# Nanobody mutations against a cnidarian UspA domain protein

The target is a UspA domain-containing protein from Cnidaria.

Target sequence: MASKGNLNLLCVDGSSHSDRAFEWYSSHYHREGDRIGICTIHEIPYVPMGLYEDGLMLSEAAYPQLLNDSVNKSKEICETFKQRCLDIAKVNPEIYCITAEDSVGNTICKVAKDNNASTIIIGQRGLGAIRRTLLGSVSDYVVHHSHIPTIVVPATQ

Starting nanobody, numbered sequentially along the chain: QVQLVESGGGLVQAGDSLRLSCAASGRTSSTGSMGWFRQALGKEREFVAVIYWSSGSTYYTDSVKGRFTISRDNAKNTVYLQMNSLKPEDTAVYYCARADYYWIGLIGNPNVYDYWGQGTQVTVSS

Predicted starting complex, target first:
């Protein structure tokens, strides 16, 4: 019975934090035979809901384009990390596109559990205002709730 | 480089069942999702169901839950939509769609799907 290699799930959002997490992973943690999962994280623009008539309110008319732009940005992030996995690690990754309509942290935990991820790799957000634990809200949630070994790559330098 | 071909549409009476098929050909990703959208005359294309290719997880729009079942046959590179207890409001052109990536959230947004079939007509008479 054949077994698959370890699945290492990288959480990325196109920020410098996620770039550093990927660079650390590829240089220090990745092993031959490992599988790579990419979970892209991005926010969909909030469009305030007000009193609307069909097609009359500016925010209603603009929302389909904003949503499509958000989707296209996610595809660019996915394609960027796919190419980096192919070029650097020689692995075709499994890509999961996670949007702000769902709880991002909870969805990362579910993807990791459902796919039997061995490890979650996520970048630490910057240390601006104190957010209780020196972690970004997504990484903080994942550390506390995934129950899977989690590597938080610091925002050093 | 991916072609999707739907089949199985037709005219049926309310309460009947139909099974749609969508065969994918060409170079396909080993990941991603396939699903079904529908477009009634004079209306926008709307999400019906999706199946994630690797995990087999399924999602449905509320109006079809409990009546429609999406499934896949990996060997045939084919997805199916079993439609039970059909209603006149299910009348539409049904389109097969495929996304190269696993989308979580926005699965009802047509723009996340990279490939589309030509559509098959389903008509449910009362």
């Amino acid at each position: 019975m054949a077994s698959k290699g370890n699945l290492n799930l990288l959480c990325v959002d196109g920020s410098s934090h996620s770039d550093r997490a990927f660079e650390w992973y590829s240089s220090h943690y990745h092993r031959e035979g490992d599988r790579i999962g990419i979970c892209t994280i991005h926010e969909i623009p909030y469009v305030p809901m007000g009193l609307y008539e069909d097609g009359l309110m500016l925010s209603e008319a603009a929302y389909p384009q904003l949503l499509n732009d958000s989707v296209n940005k996610s595809k660019e992030i996915c394609e960027t990390f796919k190419q980096r996995c192919l070029d650097i690690a020689k692995v075709n990754p499994e890509i999961y596109c996670i949007t702000a309509e769902d709880s991002v942290g909870n969805t990362i935990c579910k993807v990791a559990k459902d796919n039997n991820a061995s490890t979650i790799i996520i970048g630490q957000r910057g240390l601006g205002a104190i957010r209780r634990t020196l972690l970004g809200s997504v990484s903080d949630y994942v550390v506390h709730h995934s129950h899977i070994p989690t590597i938080v790559v610091p925002a050093t330098q | 480089q991916v072609q999707l071909v739907e089949s199985g549409g037709g005219l049926v009476q309310a309460g009947d069942s139909l099974r749609l098929s969508c065969a994918a050909s060409g170079r396909t990703s080993s990941t991603g999702s396939m699903g079904w959208f529908r477009q009634a005359l004079g209306k926008e294309r709307e999400f019906v169901a999706v199946i994630y290719w690797s995990s087999g997880s399924t999602y449905y729009t509320d109006s079809v839950k409990g009546r429609f079942t999406i499934s896949r046959d990996n060997a045939k590179n084919t997805v199916y939509l079993q439609m039970n207890s059909l209603k006149p409001e299910d009348t539409a052109v049904y389109y097969c769609a495929r996304a190269d990536y696993y989308w979580i959230g926005l699965i009802g947004n047509p723009n996340v799907y990279d490939y589309w079939g030509q559509g098959t007509q389903v008509t449910v008479s009362s």

All structures and outcomes here are computed predictions, and none has been confirmed at the bench.

## Round 1: Y101W

Binder Tyr101, in CDR3, rests against the target's Cys78, Ile95 and Cys97 and hydrogen-bonds to Glu79. With tryptophan there, the nanobody is predicted to bind worse, so the starting design remains the incumbent. The mutant cannot be placed reliably on the target, leaving no contacts to explain the result.

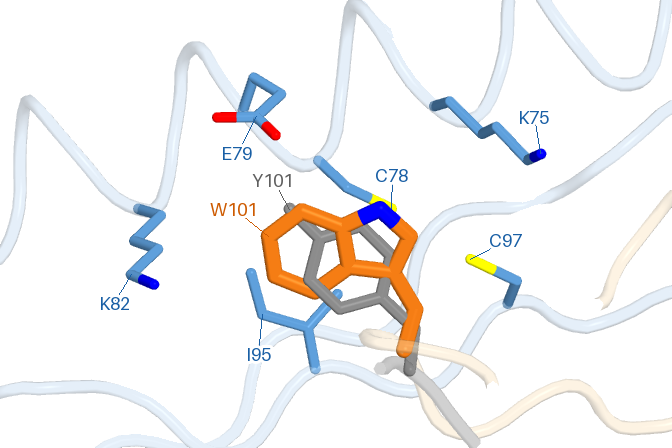
Y101W near target Cys78, Glu79 and Ile95, with the old side chain gray, the new one orange and target residues blue. Throughout, dashed lines are the polar contacts of just the one model drawn; a bond that most other predictions lack is treated as absent in the text.

## Round 2: W103M

Binder Trp103 bridges the target's helix, at Val71, Ser74 and Lys75, and its strand, at Cys97. Methionine is expected to reduce affinity sharply and is dropped. Again no dependable pose emerges, but a thin, flexible chain plausibly cannot replace a broad ring spanning both elements.

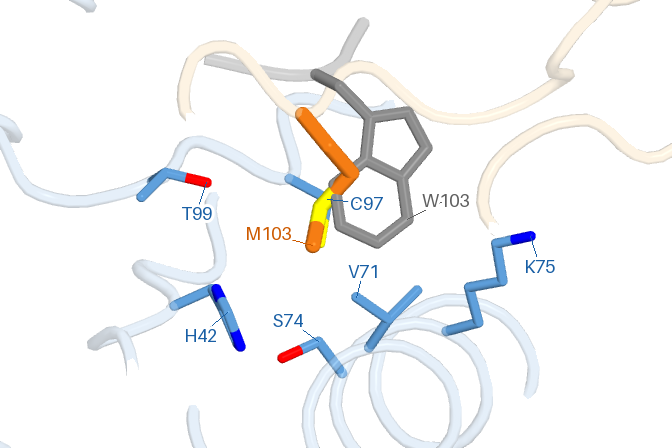
W103M with target Val71, Ser74, Lys75 and Cys97.

## Round 3: L106F

Further along CDR3, Leu106 touches target Leu67 and Thr99. Phenylalanine is predicted to be neutral, and leucine stays. The ring keeps Thr99 and trades Leu67 for His42, Ile44 and Val71, apparently an even exchange on a largely nonpolar patch.

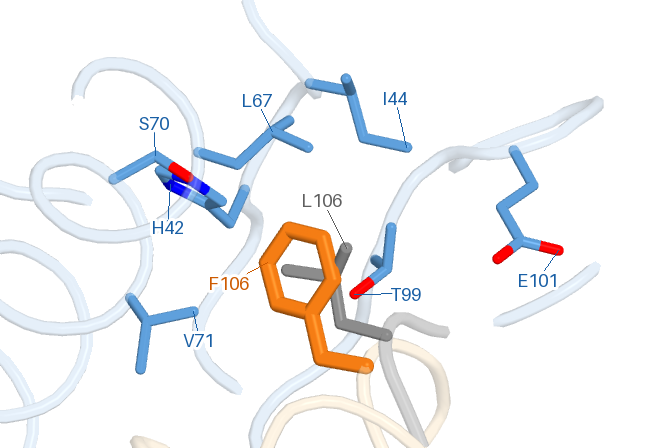
L106F among target His42, Ile44, Leu67, Val71 and Thr99.

## Round 4: Y101D

Aspartate replaces binder Tyr101, the ring that meets target Cys78, Glu79, Ile95 and Cys97. The mutation is computed to be unfavorable and is discarded. The pose is too uncertain to interpret, though a short acid would seem ill suited to nonpolar neighbors and a nearby glutamate.

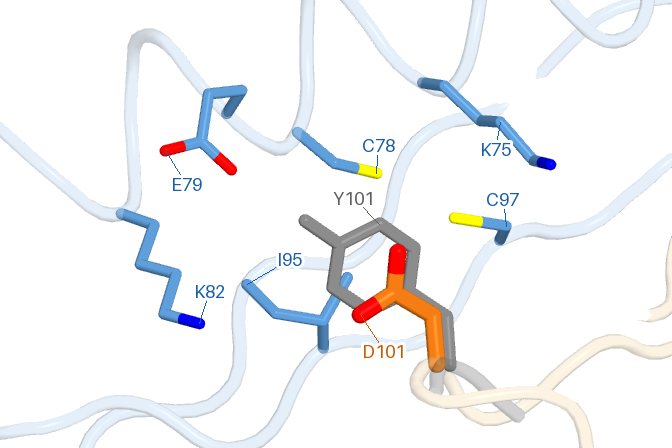
Y101D beside target Cys78, Glu79, Ile95 and Cys97.

## Round 5: Y59D and N109L

Binder Tyr59, in CDR2, has no consistent contact with the target, while Asn109, in CDR3, only grazes target Leu67, Asn68 and Val71. Together the mutations are predicted to strengthen binding, and this design becomes the incumbent.

Asp59 also stays out of contact, but Leu109 settles against target Leu67. Nearby, binder Leu106 reaches target Val71, and binder Asn111 gains a hydrogen bond to target Asn68. Leucine meeting leucine is an appealing explanation, although neither mutation is tested alone.

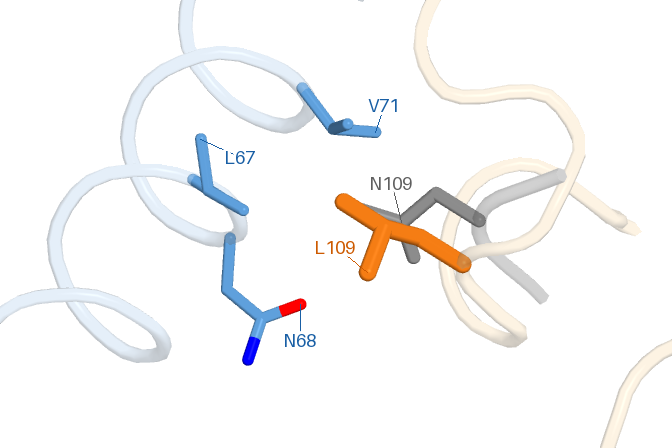
N109L alongside target Leu67, Asn68 and Val71.

## Round 6: L106G and D114S

In the new incumbent, Leu106 contacts target Ile44, Leu67, Val71 and Thr99, and CDR3's Asp114 forms a salt bridge with target Lys75. The double mutant is predicted to bind worse and is set aside. Gly106 merely brushes Thr99, and Ser114 hardly reaches Lys75. Lost nonpolar contact, the lost charge pair or both could be responsible.

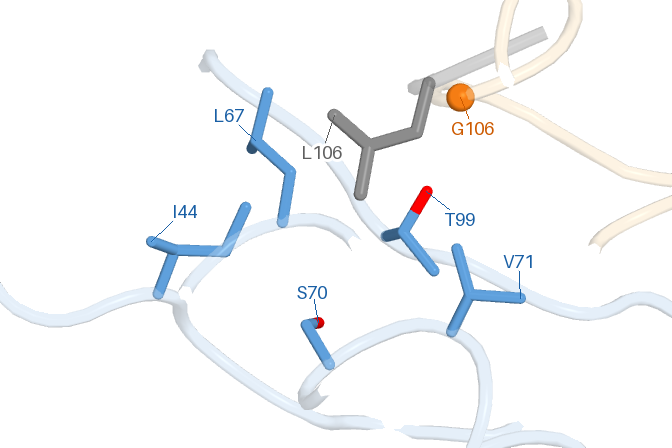
L106G with target Ile44, Leu67, Val71 and Thr99.

## Round 7: I104M and L109Y

Binder Ile104 pairs its backbone with target Cys97 and Thr99 while its side chain meets Ile98 and Thr107. Binder Leu109 leans on target Leu67. These mutations are predicted to be strongly deleterious, so neither is kept.

Met104 preserves the backbone bonds but swaps target Thr107 for Lys110. Tyr109 spreads over target Leu67, Asn68 and Val71, hydrogen-bonding to the Asn68 backbone, while binder Leu106 loses Val71. These contacts do not readily account for so large a drop.

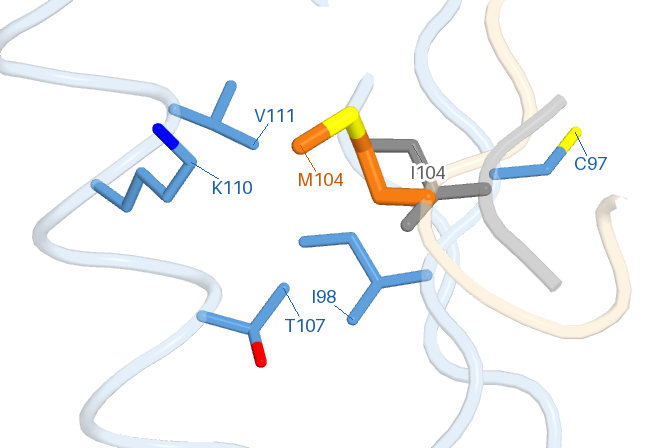
I104M near target Cys97, Ile98, Thr107 and Lys110.

## Round 8: I104S

Binder Ile104, which lies along the target strand and touches Ile98 and Thr107, now becomes serine. This is expected to enhance affinity, and the mutant takes over as incumbent.

Ser104 keeps the backbone bond to target Cys97 and the contact with Ile98, gives up Thr107, and now uses its side chain to hydrogen-bond to the Thr99 backbone. Elsewhere, binder Thr31 meets target Glu94, the backbone of binder Val112 bonds to target Lys75, and binder Leu106 leaves target Thr99. A small hydroxyl may suit the strand's exposed backbone better than a bulky nonpolar group.

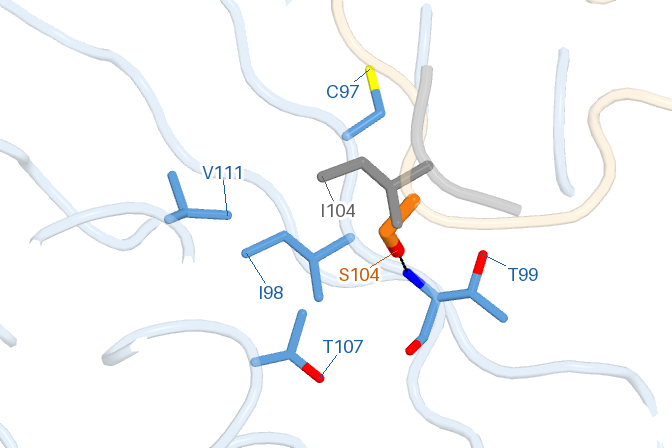
I104S with target Cys97, Ile98, Thr99 and Thr107.

## Round 9: A99T

The binder's Ala99, at the start of CDR3, makes no lasting contact with the target. Threonine is computed to be favorable and joins the incumbent. It makes no steady contact either, and the bond from binder Val112 to target Lys75 disappears. The contacts leave the gain unexplained; support for the loop's shape is one possibility.

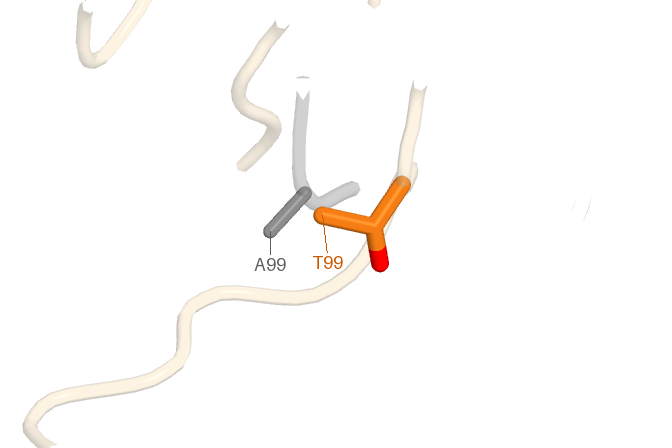
A99T, with no target residue close enough to be drawn.

## Round 10: L106I

Binder Leu106 now nestles among target His42, Ile44, Leu67 and Val71. Its isomer isoleucine is predicted to weaken binding greatly, and the incumbent stands. Ile106 retains only Ile44 and Val71, and binder Trp103 also loses target His42. Since phenylalanine was tolerated, branching next to the backbone seems a likelier problem than size.

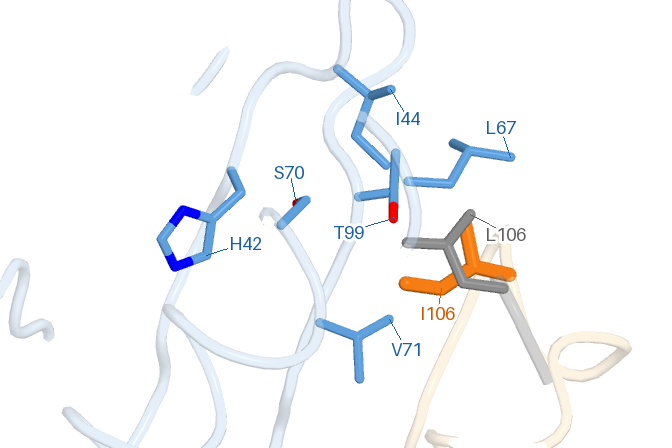
L106I among target His42, Ile44, Leu67 and Val71.

## Round 11: D114Y

Binder Asp114 pairs with target Lys75 but also sits near the like-charged Glu79. Tyrosine is expected to reduce affinity and is not adopted. It lies against Lys75 and hydrogen-bonds to Glu79, while binder Tyr101 loses target Lys82 and binder Leu106 loses target Leu67. The salt bridge is probably worth more than relief from the repulsion.

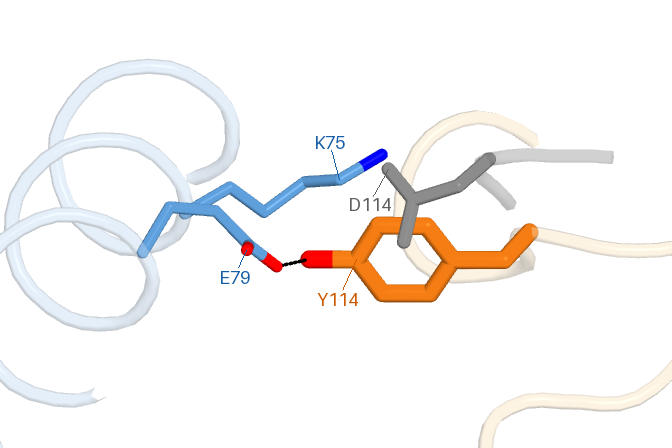
D114Y beside target Lys75 and Glu79.

## Round 12: Y101V

In the incumbent, Tyr101 touches target Cys78, Lys82, Ile95 and Cys97 and hydrogen-bonds to Glu79. Valine is predicted to be deleterious, so tyrosine remains. Val101 reaches only the strand residues Ile95 and Cys97, and binder Trp103 slips from target His42. Valine appears too short to engage the helix as well.

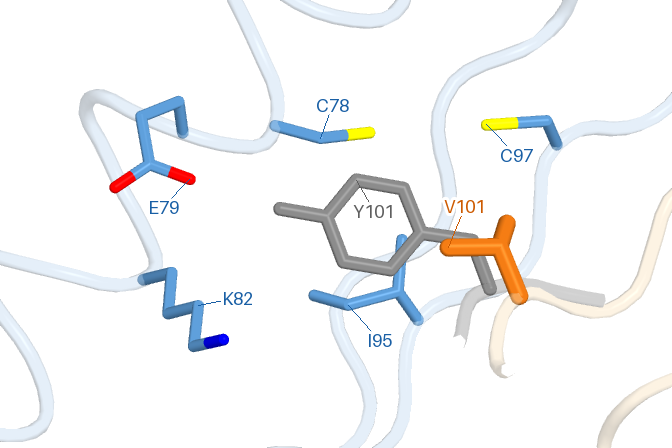
Y101V with target Cys78, Glu79, Lys82, Ile95 and Cys97.

## Round 13: N111D

Binder Asn111 sits against target Asn68 and Val71. It hydrogen-bonds to the Asn68 backbone and to Asn72, and its own backbone bonds to Lys75. The aspartate mutant is predicted to bind worse and is passed over.

Asp111 holds on to Asn72 and Lys75 but loses Val71 and the bond to the Asn68 backbone; binder Tyr101 also loses target Lys82. The likely cause is that a carboxylate, unlike an amide, cannot donate a hydrogen bond to a backbone carbonyl.

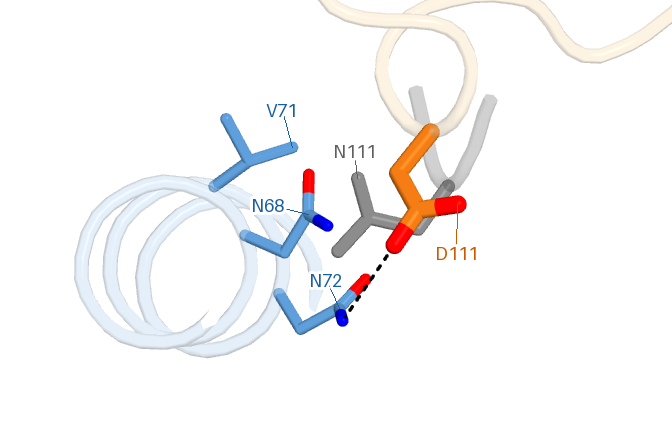
N111D near target Asn68, Val71 and Asn72.

## Round 14: L106K and D114E

Lysine replaces binder Leu106 amid target His42, Ile44, Leu67 and Val71, and glutamate replaces binder Asp114 opposite target Lys75. The combination is computed to be highly unfavorable, leaving the incumbent unchanged.

Glu114 preserves the salt bridge, but Lys106 touches only target Ile44 and Thr99. Binder residues 101 to 103 each shed contact, though Asn111 and Val112 gain hydrogen bonds. Lysine's poor coverage of the patch is a reasonable suspect, but glutamate cannot be cleared.

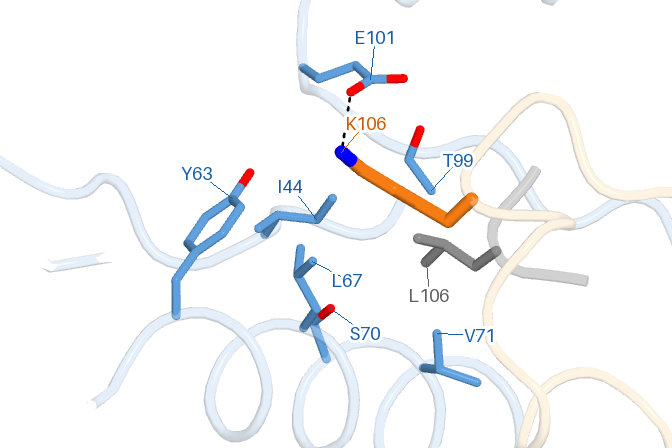
L106K with target Ile44, Leu67, Val71 and Thr99.

## Round 15: L106R and L109F

Binder Leu106 fills the patch around target His42, Ile44, Leu67 and Val71, and binder Leu109 adjoins Leu67. This pair of mutations is predicted to leave binding about the same, and both leucines stay.

Arg106 keeps His42 and Val71 and hydrogen-bonds to target Ser70, Ser74 and Thr99, while Phe109 covers Leu67 and Asn68. Binder Tyr101 and Trp103 lose target Cys78 and His42, respectively. Arginine's polar bonds, which lysine did not form, may offset lost nonpolar contact, though phenylalanine could also be compensating.

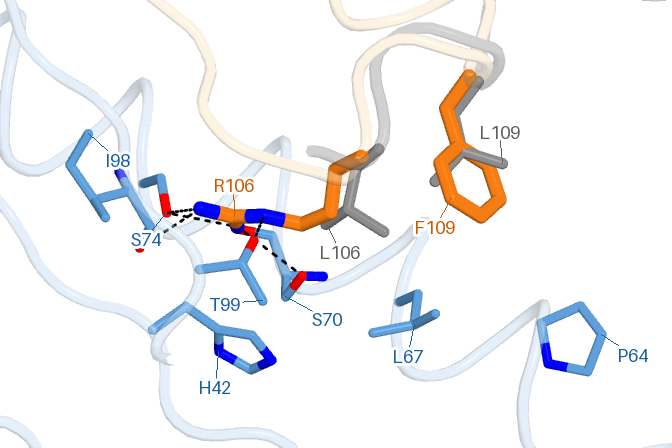
L106R and L109F with target His42, Leu67, Ser70, Ser74 and Thr99.

## Round 16: Y101W

Tryptophan again replaces binder Tyr101, which now spans target Cys78, Glu79, Lys82, Ile95 and Cys97. In this background it is predicted to be neutral, and the incumbent holds. Trp101 gives up Lys82 and the hydrogen bond to Glu79 but adds Lys75, still linking helix and strand. The contrast with round 1 suggests that tolerance for the larger ring depends on the rest of the binder.

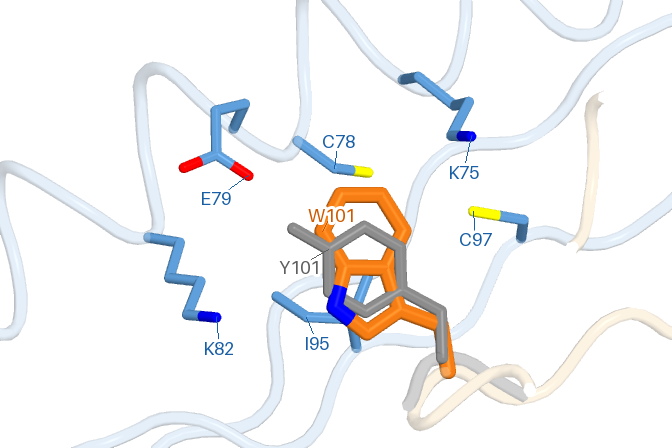
Y101W among target Lys75, Cys78, Glu79, Ile95 and Cys97.

## The final design

The best design, from round 9, carries Y59D, A99T, I104S and N109L. It is predicted to bind far better than the starting nanobody, with a confidently modelled interface.

Final sequence: QVQLVESGGGLVQAGDSLRLSCAASGRTSSTGSMGWFRQALGKEREFVAVIYWSSGSTDYTDSVKGRFTISRDNAKNTVYLQMNSLKPEDTAVYYCARTDYYWSGLIGLPNVYDYWGQGTQVTVSS

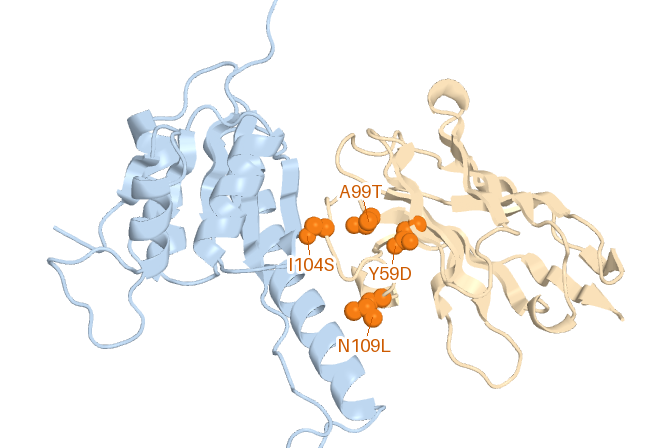
The final complex, with the target pale blue, the binder pale orange and the side chains that differ from the start as orange spheres.

## What this target wants

The predictions favor a CDR3 that pairs with the target strand through the backbones of binder residues 102 and 104 while covering the adjacent helix. Large aromatics bridge the two: tryptophan at binder position 103 and, most dependably, tyrosine at 101. Serine is preferred over isoleucine at 104.

At binder position 106, leucine suits the patch around target Ile44 and Val71, with phenylalanine tolerated, as is arginine alongside Phe109. Along the helix, the predictions favor an amide at binder 111 and aspartate at 114, facing target Lys75. Leu109 and Asp59 are supported only as a pair, and the binder's Thr99 appears to help indirectly.

The binder changes to avoid are short side chains at 101, methionine at 103, isoleucine at 106, aspartate at 111 and tyrosine at 114. The pairs L106G with D114S, L106K with D114E, and I104M with L109Y are also predicted to weaken binding, the last despite added contacts at 109.